Target, a Rho-GAP domain-containing protein from Timema: MLSSAGGVHSVVEALLLLLESTAEPIIPYNLHNVCLAAGSNYLQCKQVVMQLPEHRKNVFLYLCAFLQETLGHVTENGLDAKTVATLFGTIFLRDPPRSRAELSSRSRNNQVVTRKKANFVYHFLVNDQSDLILGR

Starting minibinder: QNIFEELLFYLGEFVEENIEELEEEDDEEDEEHLEEQFDIFEELLMAYIEAIEEEEEEEEEEEEEEEEEQ

Predicted starting complex, target first:
Amino acid sequence: MLSSAGGVHSVVEALLLLLESTAEPIIPYNLHNVCLAAGSNYLQCKQVVMQLPEHRKNVFLYLCAFLQETLGHVTENGLDAKTVATLFGTIFLRDPPRSRAELSSRSRNNQVVTRKKANFVYHFLVNDQSDLILGR
Amino acid sequence: QNIFEELLFYLGEFVEENIEELEEEDDEEDEEHLEEQFDIFEELLMAYIEAIEEEEEEEEEEEEEEEEEQ
């Protein structure tokens, strides 16, 4: 019976594919470096999210709330907070359309950046966002 | 607060804004792809919600059976 485990994995995969299909990432490019710098401090991460345009902020926060809910239900399907944060970090903070060769030639720096992107998102998967969602 | 309903609402608005941008670029293939991806996500999310509700019902039934055995 794959209904419960396959269901959430399929939903998460469909979500990733949807977010890859948009013209721009949810977090505007001009905030990416601030997100990376804030990644070790949840309060700083919250302050960055408050700088988002309202509809992007709401999309981000509800996406994180959804992911947090799925993590609470289905630990046996291989989805943990670190894995989800890594996947969605590269999606929420998707790099501009640039030569893939340039990004690949700096692979060690890409690993550091990928980890910082994951750290930013991770805070919102393990902390309560009720104060941000309910209108501050 | 229904997180799933709010997610679909705000994600749908975000998708609509992206569709308008793709229309201005005259990119019909990307526009259709984005619409298809949103429809697929919504369908799978609704199925996931139903699966969660079924699991909650099974847990309640197991608790009732344990009480009856005791």
């Amino acid at each position: 019976m794959l209904s419960s485990a396959g269901g959430v994995h399929s939903v998460v995969e469909a979500l990733l594919l949807l977010l890859e299909s948009t013209a721009e990432p949810i977090i505007p490019y001009n905030l990416h470096n601030v997100c990376l710098a804030a990644g070790s401090n949840y309060l700083q991460c919250k302050q960055v999210v408050m700088q988002l345009p309202e509809h992007r902020k709401n999309v981000f926060l509800y996406l994180c709330a959804f992911l947090q809910e799925t993590l609470g239900h289905v630990t046996e399907n291989g989805l943990d907070a670190k894995t989800v944060a890594t996947l969605f970090g590269t999606i929420f903070l998707r790099d501009p359309p640039r030569s893939r060769a340039e990004l690949s030639s700096r692979s060690r720096n890409n690993q550091v950046v990928t980890r910082k992107k994951a750290n930013f998102v991770y805070h919102f998967l393990v902390n309560d966002q009720s104060d941000l969602i309910l209108g501050r | 607060q229904n997180i799933f309903e709010e997610l679909l609402f705000y994600l749908g608005e975000f998708v609509e804004e992206n569709i308008e941008e793709l229309e201005e670029e005259d990119d019909e293939e990307d526009e259709e792809h984005l619409e298809e991806q949103f429809d697929i996500f919504e369908e799978l999310l609704m199925a996931y919600i139903e699966a969660i509700e079924e699991e909650e019902e099974e847990e309640e039934e197991e608790e009732e059976e344990e009480e009856e055995e005791q």

All structures and binding effects described here came from computation, and none was measured.

The first variant made the edit E54A in the starting design, the initial reference for comparison. E54, on the binder's second helix, had no consistent contact with the target. Predicted binding was essentially unchanged, and the edit was not kept. Alanine found no partner either, and although binder L44 lost its contact with target V11, the glutamate appeared dispensable.

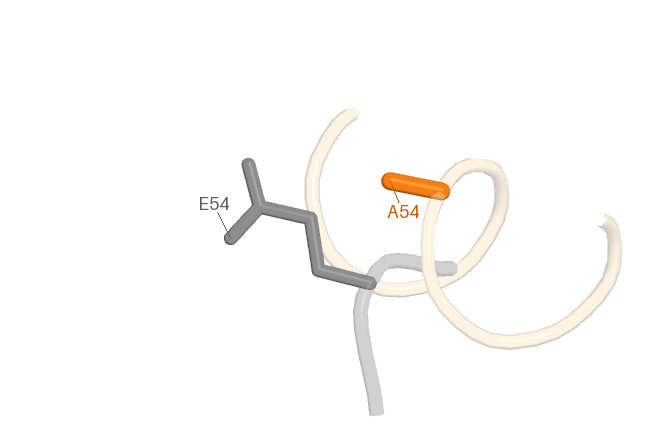
E54A is shown with the old side chain in gray and the new one in orange; target residues, blue in close-ups, are too distant to appear here. Only one of the repeated predictions is pictured each time, with dashes for its possible hydrogen bonds; the text counts only contacts that most of the models share.

L11Q replaced a leucine on the binder's first helix that rested against target L18. The variant came out far behind in the prediction. It could not be placed reliably on the target, so its contacts were unknown. A polar amide was probably a poor substitute in a hydrophobic spot, where it would give up water without finding hydrogen-bond partners.

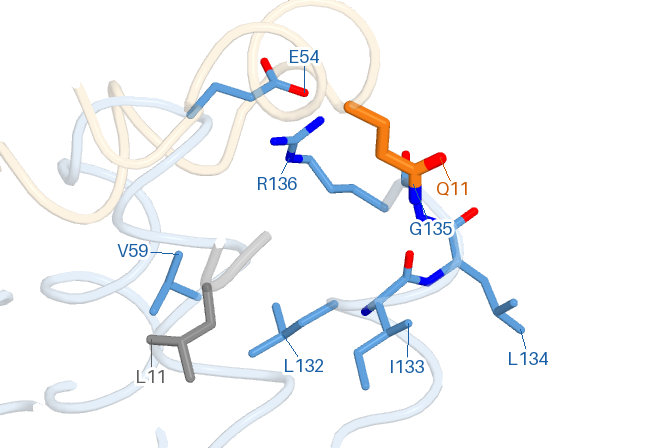
L11Q is shown with target residues including E54, V59, L132 and I133.

Y10I, Q37K and I52T were made together. Binder Y10 had lain against target N58, V59 and Y62, while on the second helix Q37 met target L18 and I52 grazed target H73. The combination was predicted to weaken binding greatly, and it gave no dependable bound structure. Losing the aromatic ring or placing a charge near a target leucine could have contributed, but the edits could not be judged separately.

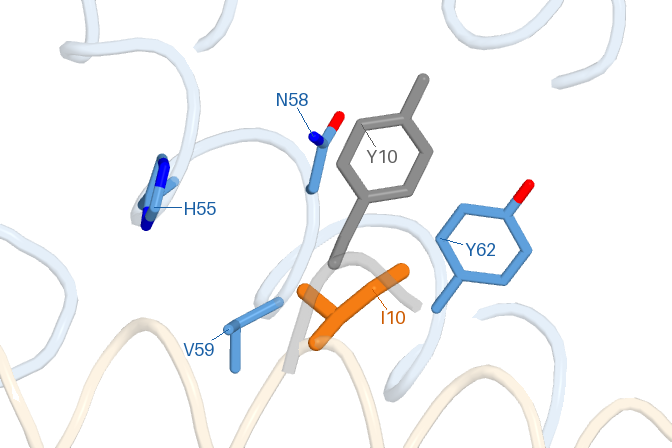
Y10I appears beside target H55, N58, V59 and Y62.

Another variant combined V15A, Q37E and F41M. Binder V15 had brushed target L18, Q37 had leaned on that same leucine, and F41 had covered target V11, A14, L15 and L18. The prediction put this variant far behind the reference. The binder shifted: A15 met target L18, M41 lay against target V12, L16 and F88, and E37 touched target L87 while approaching the like charge of target E20. Hydrogen bonds from binder N18 to the target A23 backbone and from binder H33 to target S21 disappeared. New hydrophobic contacts through binder F4 and L11 apparently did not compensate, though no single edit could be blamed.

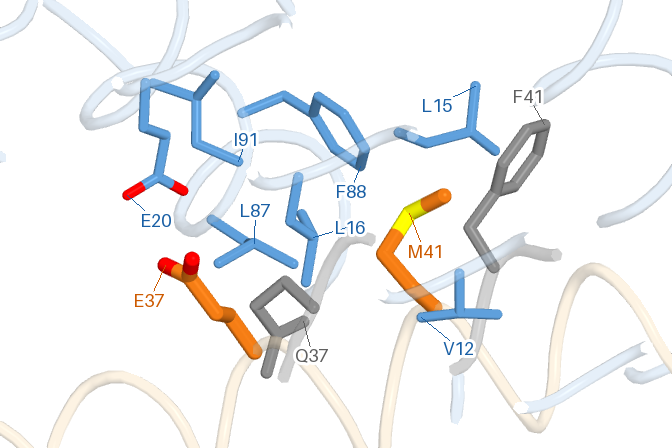
F41M and Q37E are shown with target residues including V12, L16, E20, L87 and F88.

L7Y, Y10Q and Q37A changed three interface positions. Binder L7 had nestled among target Y62, L63 and F66, with Y10 alongside on target N58, V59 and Y62, and Q37 on target L18. Predicted binding fell sharply, and no trustworthy pose emerged. Tyrosine may have crowded the leucine's site while the other edits removed packing surface, but these effects were not separated.

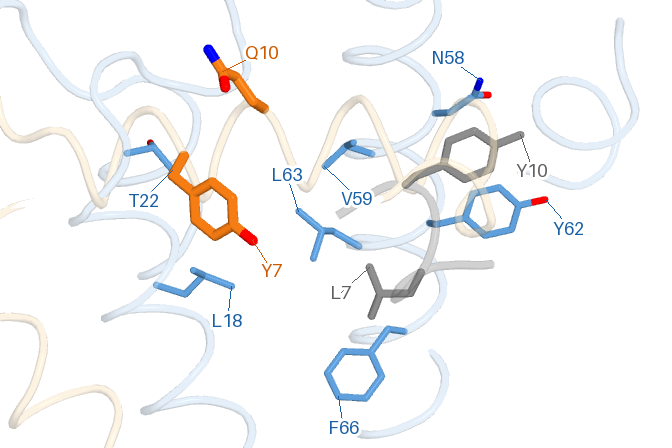
L7Y and Y10Q appear with target residues including N58, V59, Y62, L63 and F66.

N18Q lengthened a first-helix side chain that touched target T22 and hydrogen-bonded to the backbone of target A23. This variant came out ahead in the prediction and became the reference. Glutamine kept those contacts and added a hydrogen bond to the target E24 backbone. Elsewhere, binder I3 reached target E69, binder L11 reached target V59, and binder E17 formed a salt bridge with target R56. The extra methylene probably let the amide engage the target loop more fully. Loops suit such side chains because their backbone groups are often free to take hydrogen bonds.

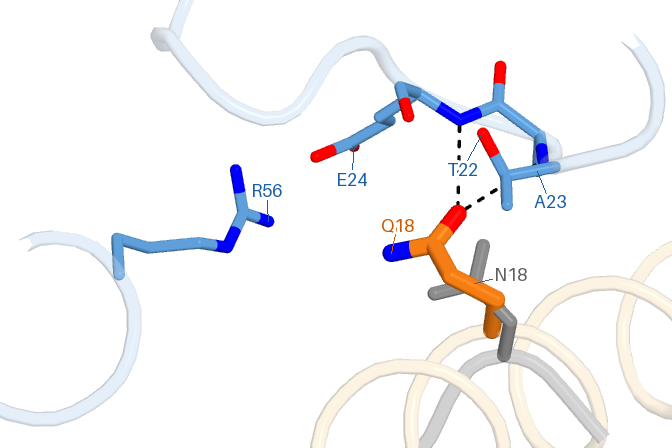
N18Q is shown beside target T22, A23, E24 and R56.

E56K reversed a charge on the binder's second helix, at a position with no persistent target partner. The prediction hardly moved, and the N18Q design remained the reference. Lysine also made no lasting contact, which suggested that this charge mattered little to the interface.

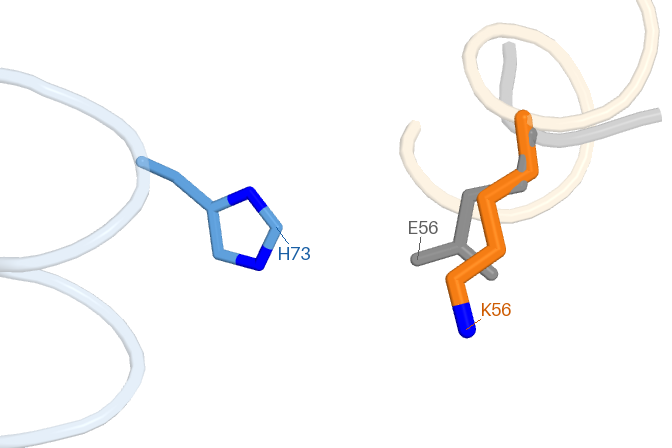
E56K is shown with target H73.

Y48W enlarged a second-helix aromatic residue that sat against target V8 and V11. The variant came out about level in the prediction and was set aside. Tryptophan retained those partners and extended to target G7, F66, T70 and H73, while binder F4 gained target E69 and binder I52 gained target H73. The site evidently had room for a larger ring, but the contacts did not explain why wider coverage brought no advantage.

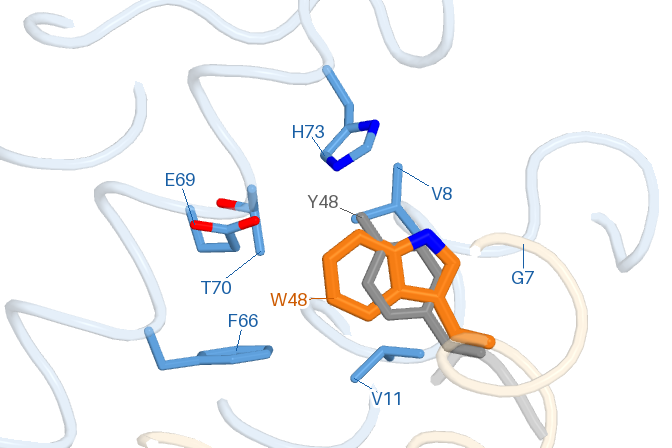
Y48W appears among target G7, V8, V11, F66, E69, T70 and H73.

I3R put arginine near the binder's N-terminus, where isoleucine had rested on target E69. Binding was predicted to stay about the same, so the reference stood. Arginine only skimmed target Y62, A65, S130 and I133, forming no salt bridge with target E69. The position seemed peripheral enough to accept either side chain.

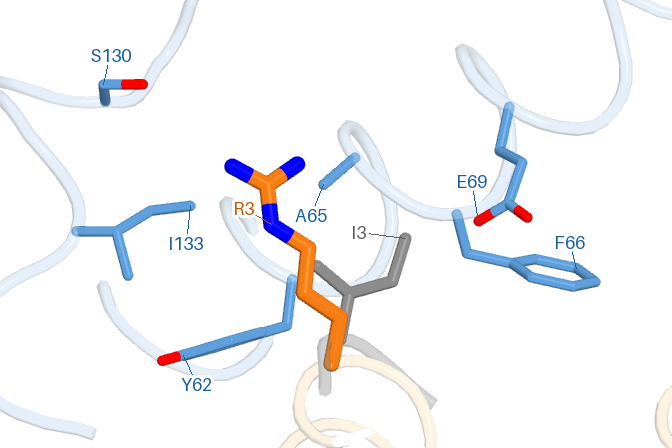
I3R is shown with target Y62, A65, F66, E69, S130 and I133.

F14N exchanged a first-helix phenylalanine that lay against target T22, I26 and R56. The edit was predicted to weaken binding severely, and the binder's placement became uncertain. The ring had spanned the gap between a target loop and a target helix, a space that small, polar asparagine probably could not fill.

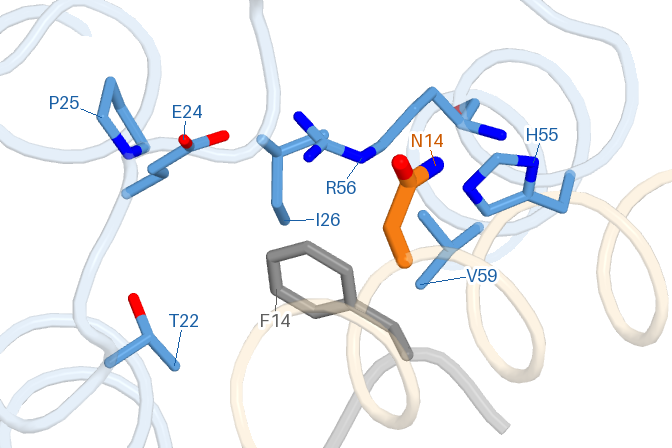
F14N is shown with target residues including T22, I26, H55 and R56.

L22Y, Y48W and E58L came as a set. Binder L22 had touched target A23, Y48 had touched target V8 and V11, and E58 had no regular partner. Together they were predicted to strengthen binding, and all three were carried into the new reference. Binder Y22 hydrogen-bonded to the backbone of target S21, T22 and A23 while lying against the latter two. Binder W48 again spread to target G7, F66, T70 and H73, and L58 stayed out of contact. Since Y48W alone had made little difference, the new loop bonds were a plausible explanation, but L22Y was not isolated and the edits may have acted jointly.

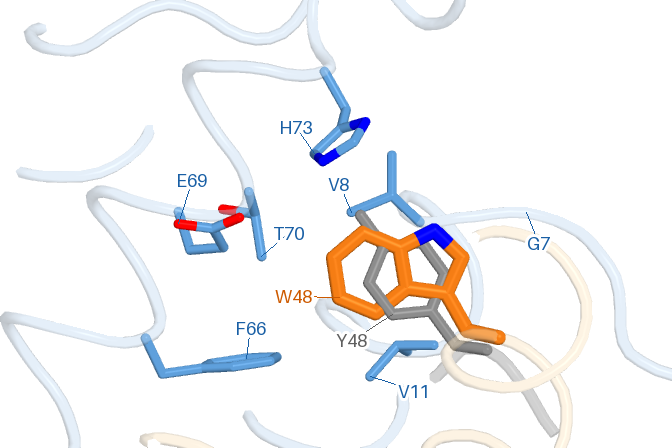
Y48W is shown against target G7, V8, V11, F66, E69, T70 and H73.

The next variant carried E6S, Y22F and L34Y. Binder E6 had contacted target Y62, Y22 had bonded to the target backbone from S21 to A23, and L34 had rested on target S21. It fell far behind in the prediction. Binder S6 still met target Y62, F22 kept only its packing with target A23, and Y34 lay on target L18 and T22. The hydrogen bond from binder H33 to target S21 was lost, as were the contacts of binder L11 with target V59 and binder E21 with target A23. Removing the hydroxyl at position 22 and adding bulk at 34 may each have disturbed the hold on the loop.

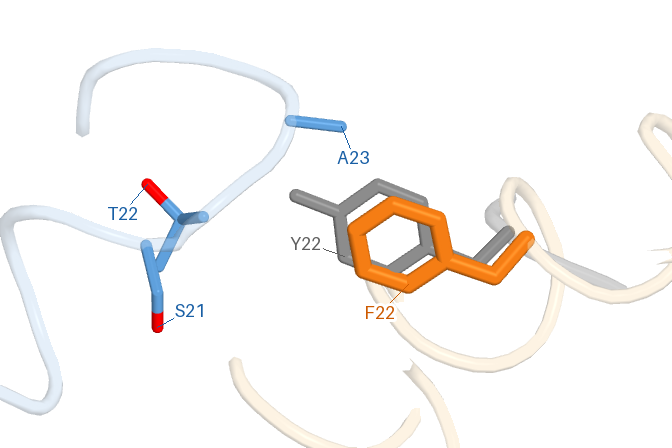
Y22F appears beside target S21, T22 and A23.

M46E introduced a charge at a second-helix position that did not consistently touch the target. No real change in predicted binding followed, and methionine was retained. Glutamate likewise stayed clear of the target, the likely reason it was tolerated.

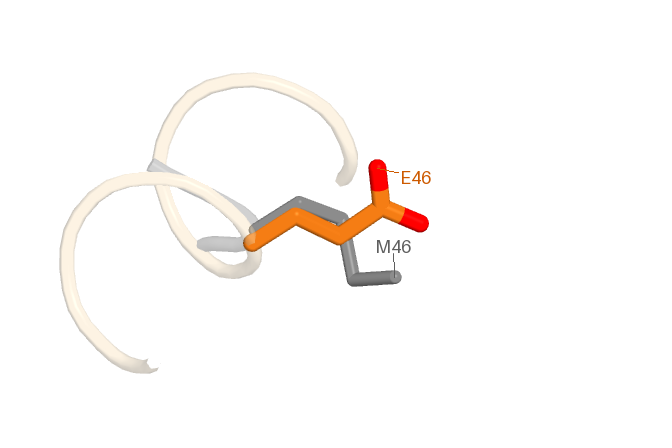
M46E is shown with no target residue near enough to draw.

Y10L replaced the binder tyrosine lying across target N58, V59 and Y62. The prediction placed it roughly even with the reference, which was kept. Leucine still met target N58 and Y62, although neither it nor binder L11 now reached target V59. A nonaromatic hydrophobic side chain thus seemed sufficient here, so loss of the ring alone was a doubtful explanation for the earlier variants containing Y10I or Y10Q.

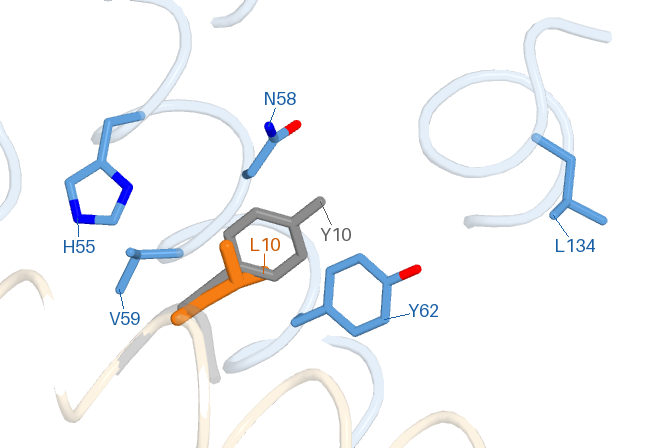
Y10L is shown with target H55, N58, V59, Y62 and L134.

A51S added a hydroxyl to a second-helix alanine in glancing contact with target L2. Predicted binding held about steady, and the edit was not adopted. Serine had no stable target partner, suggesting that the original contact had contributed little.

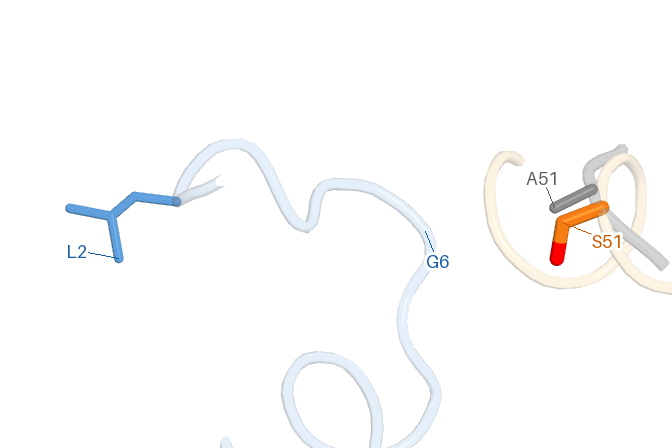
A51S appears near target L2 and G6.

Y10L was then combined with L44I and E55L. In the reference, binder Y10 covered target N58, V59 and Y62, L44 touched target S10, and E55 had no sustained contact. This variant trailed by a wide margin in the prediction and yielded no reliable pose. Because Y10L alone had been tolerated, the loss pointed to the other edits or to the combination. Isoleucine branches close to the backbone and may have fitted the helix less well at position 44, but there were no contacts to confirm this.

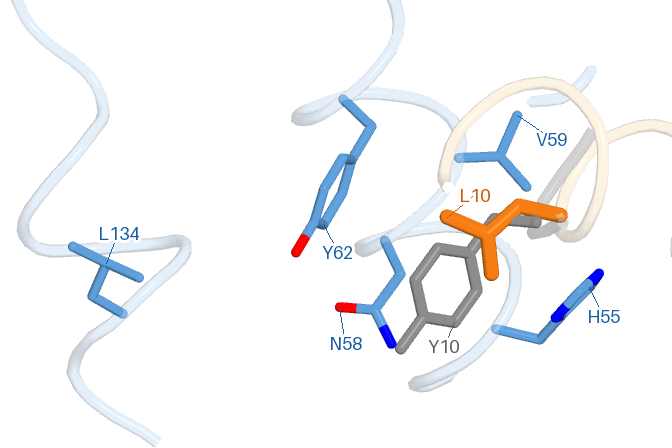
Y10L is drawn alongside target H55, N58, V59, Y62 and L134.

E6S, now on its own, shortened the binder glutamate that leaned on target Y62. It left predicted binding much as it was, and the reference did not change. Serine preserved the contact, so neither length nor charge seemed necessary. This suggested that the earlier loss with E6S, Y22F and L34Y involved one or both of the latter edits.

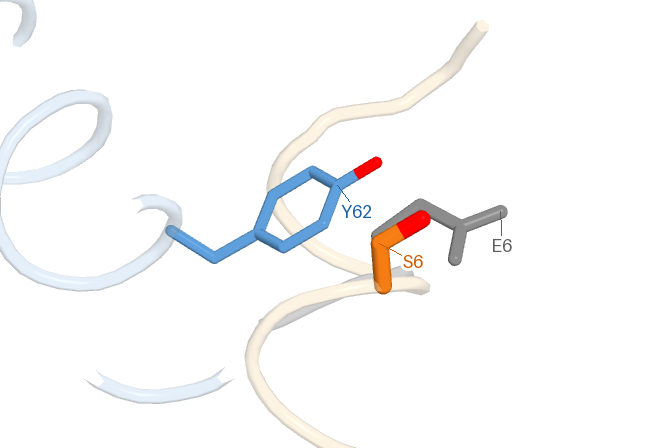
E6S is shown next to target Y62.

Q18L substituted leucine for the binder glutamine that touched target T22 and hydrogen-bonded to the backbone of target A23 and E24. A large weakening of binding was predicted. Leucine still lay against target T22 but could form neither hydrogen bond. Binder E21 also lost its packing with target A23 and E24, and binder L11 lost target V59, although a backbone hydrogen bond appeared between binder Y10 and target H55. Taken with N18Q, this suggested that position 18 depended on a polar group reaching the loop backbone: asparagine served, glutamine reached further, and leucine offered only packing.

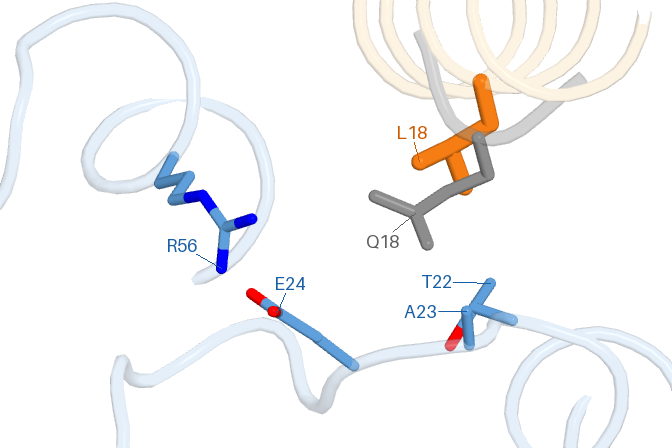
Q18L appears with target T22, A23, E24 and R56.

The best design overall carried N18Q, L22Y, Y48W and E58L. It came out far ahead of the starting design in the prediction, with a confidently modelled interface.

Final sequence: QNIFEELLFYLGEFVEEQIEEYEEEDDEEDEEHLEEQFDIFEELLMAWIEAIEEEEELEEEEEEEEEEEQ

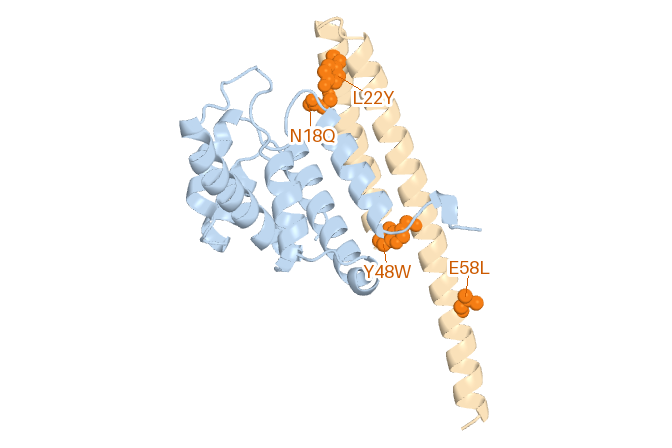
The whole final complex is shown with the target in pale blue, the binder in pale orange and the side chains that differ from the start as orange spheres.

The predictions favored a binder that laid a hydrophobic face across the target's helices and hydrogen-bonded to the adjoining loop. On that face, single edits gave the clearest support to leucine at binder position 11, against target L18 and V59, and phenylalanine at 14, against target T22, I26 and R56. Binder L7, among target Y62, L63 and F66, and binder F41, over target V11, A14, L15 and L18, also looked central, though they were changed only in combinations. Binder position 10 accepted tyrosine or leucine, and 48 accepted tyrosine or tryptophan.

Along target S21 to E24, the predictions favored side chains able to bond to the backbone: glutamine at binder position 18 and, less certainly, tyrosine at 22, with binder H33 bonding to target S21 nearby. Individual edits at binder positions 3, 6, 46, 51, 54 and 56 made little difference. The predictions argued for caution with the combinations that altered binder L7, L34, Q37, F41 or L44, and most directly against putting polar amides at 11 or 14 or giving up the amide at 18.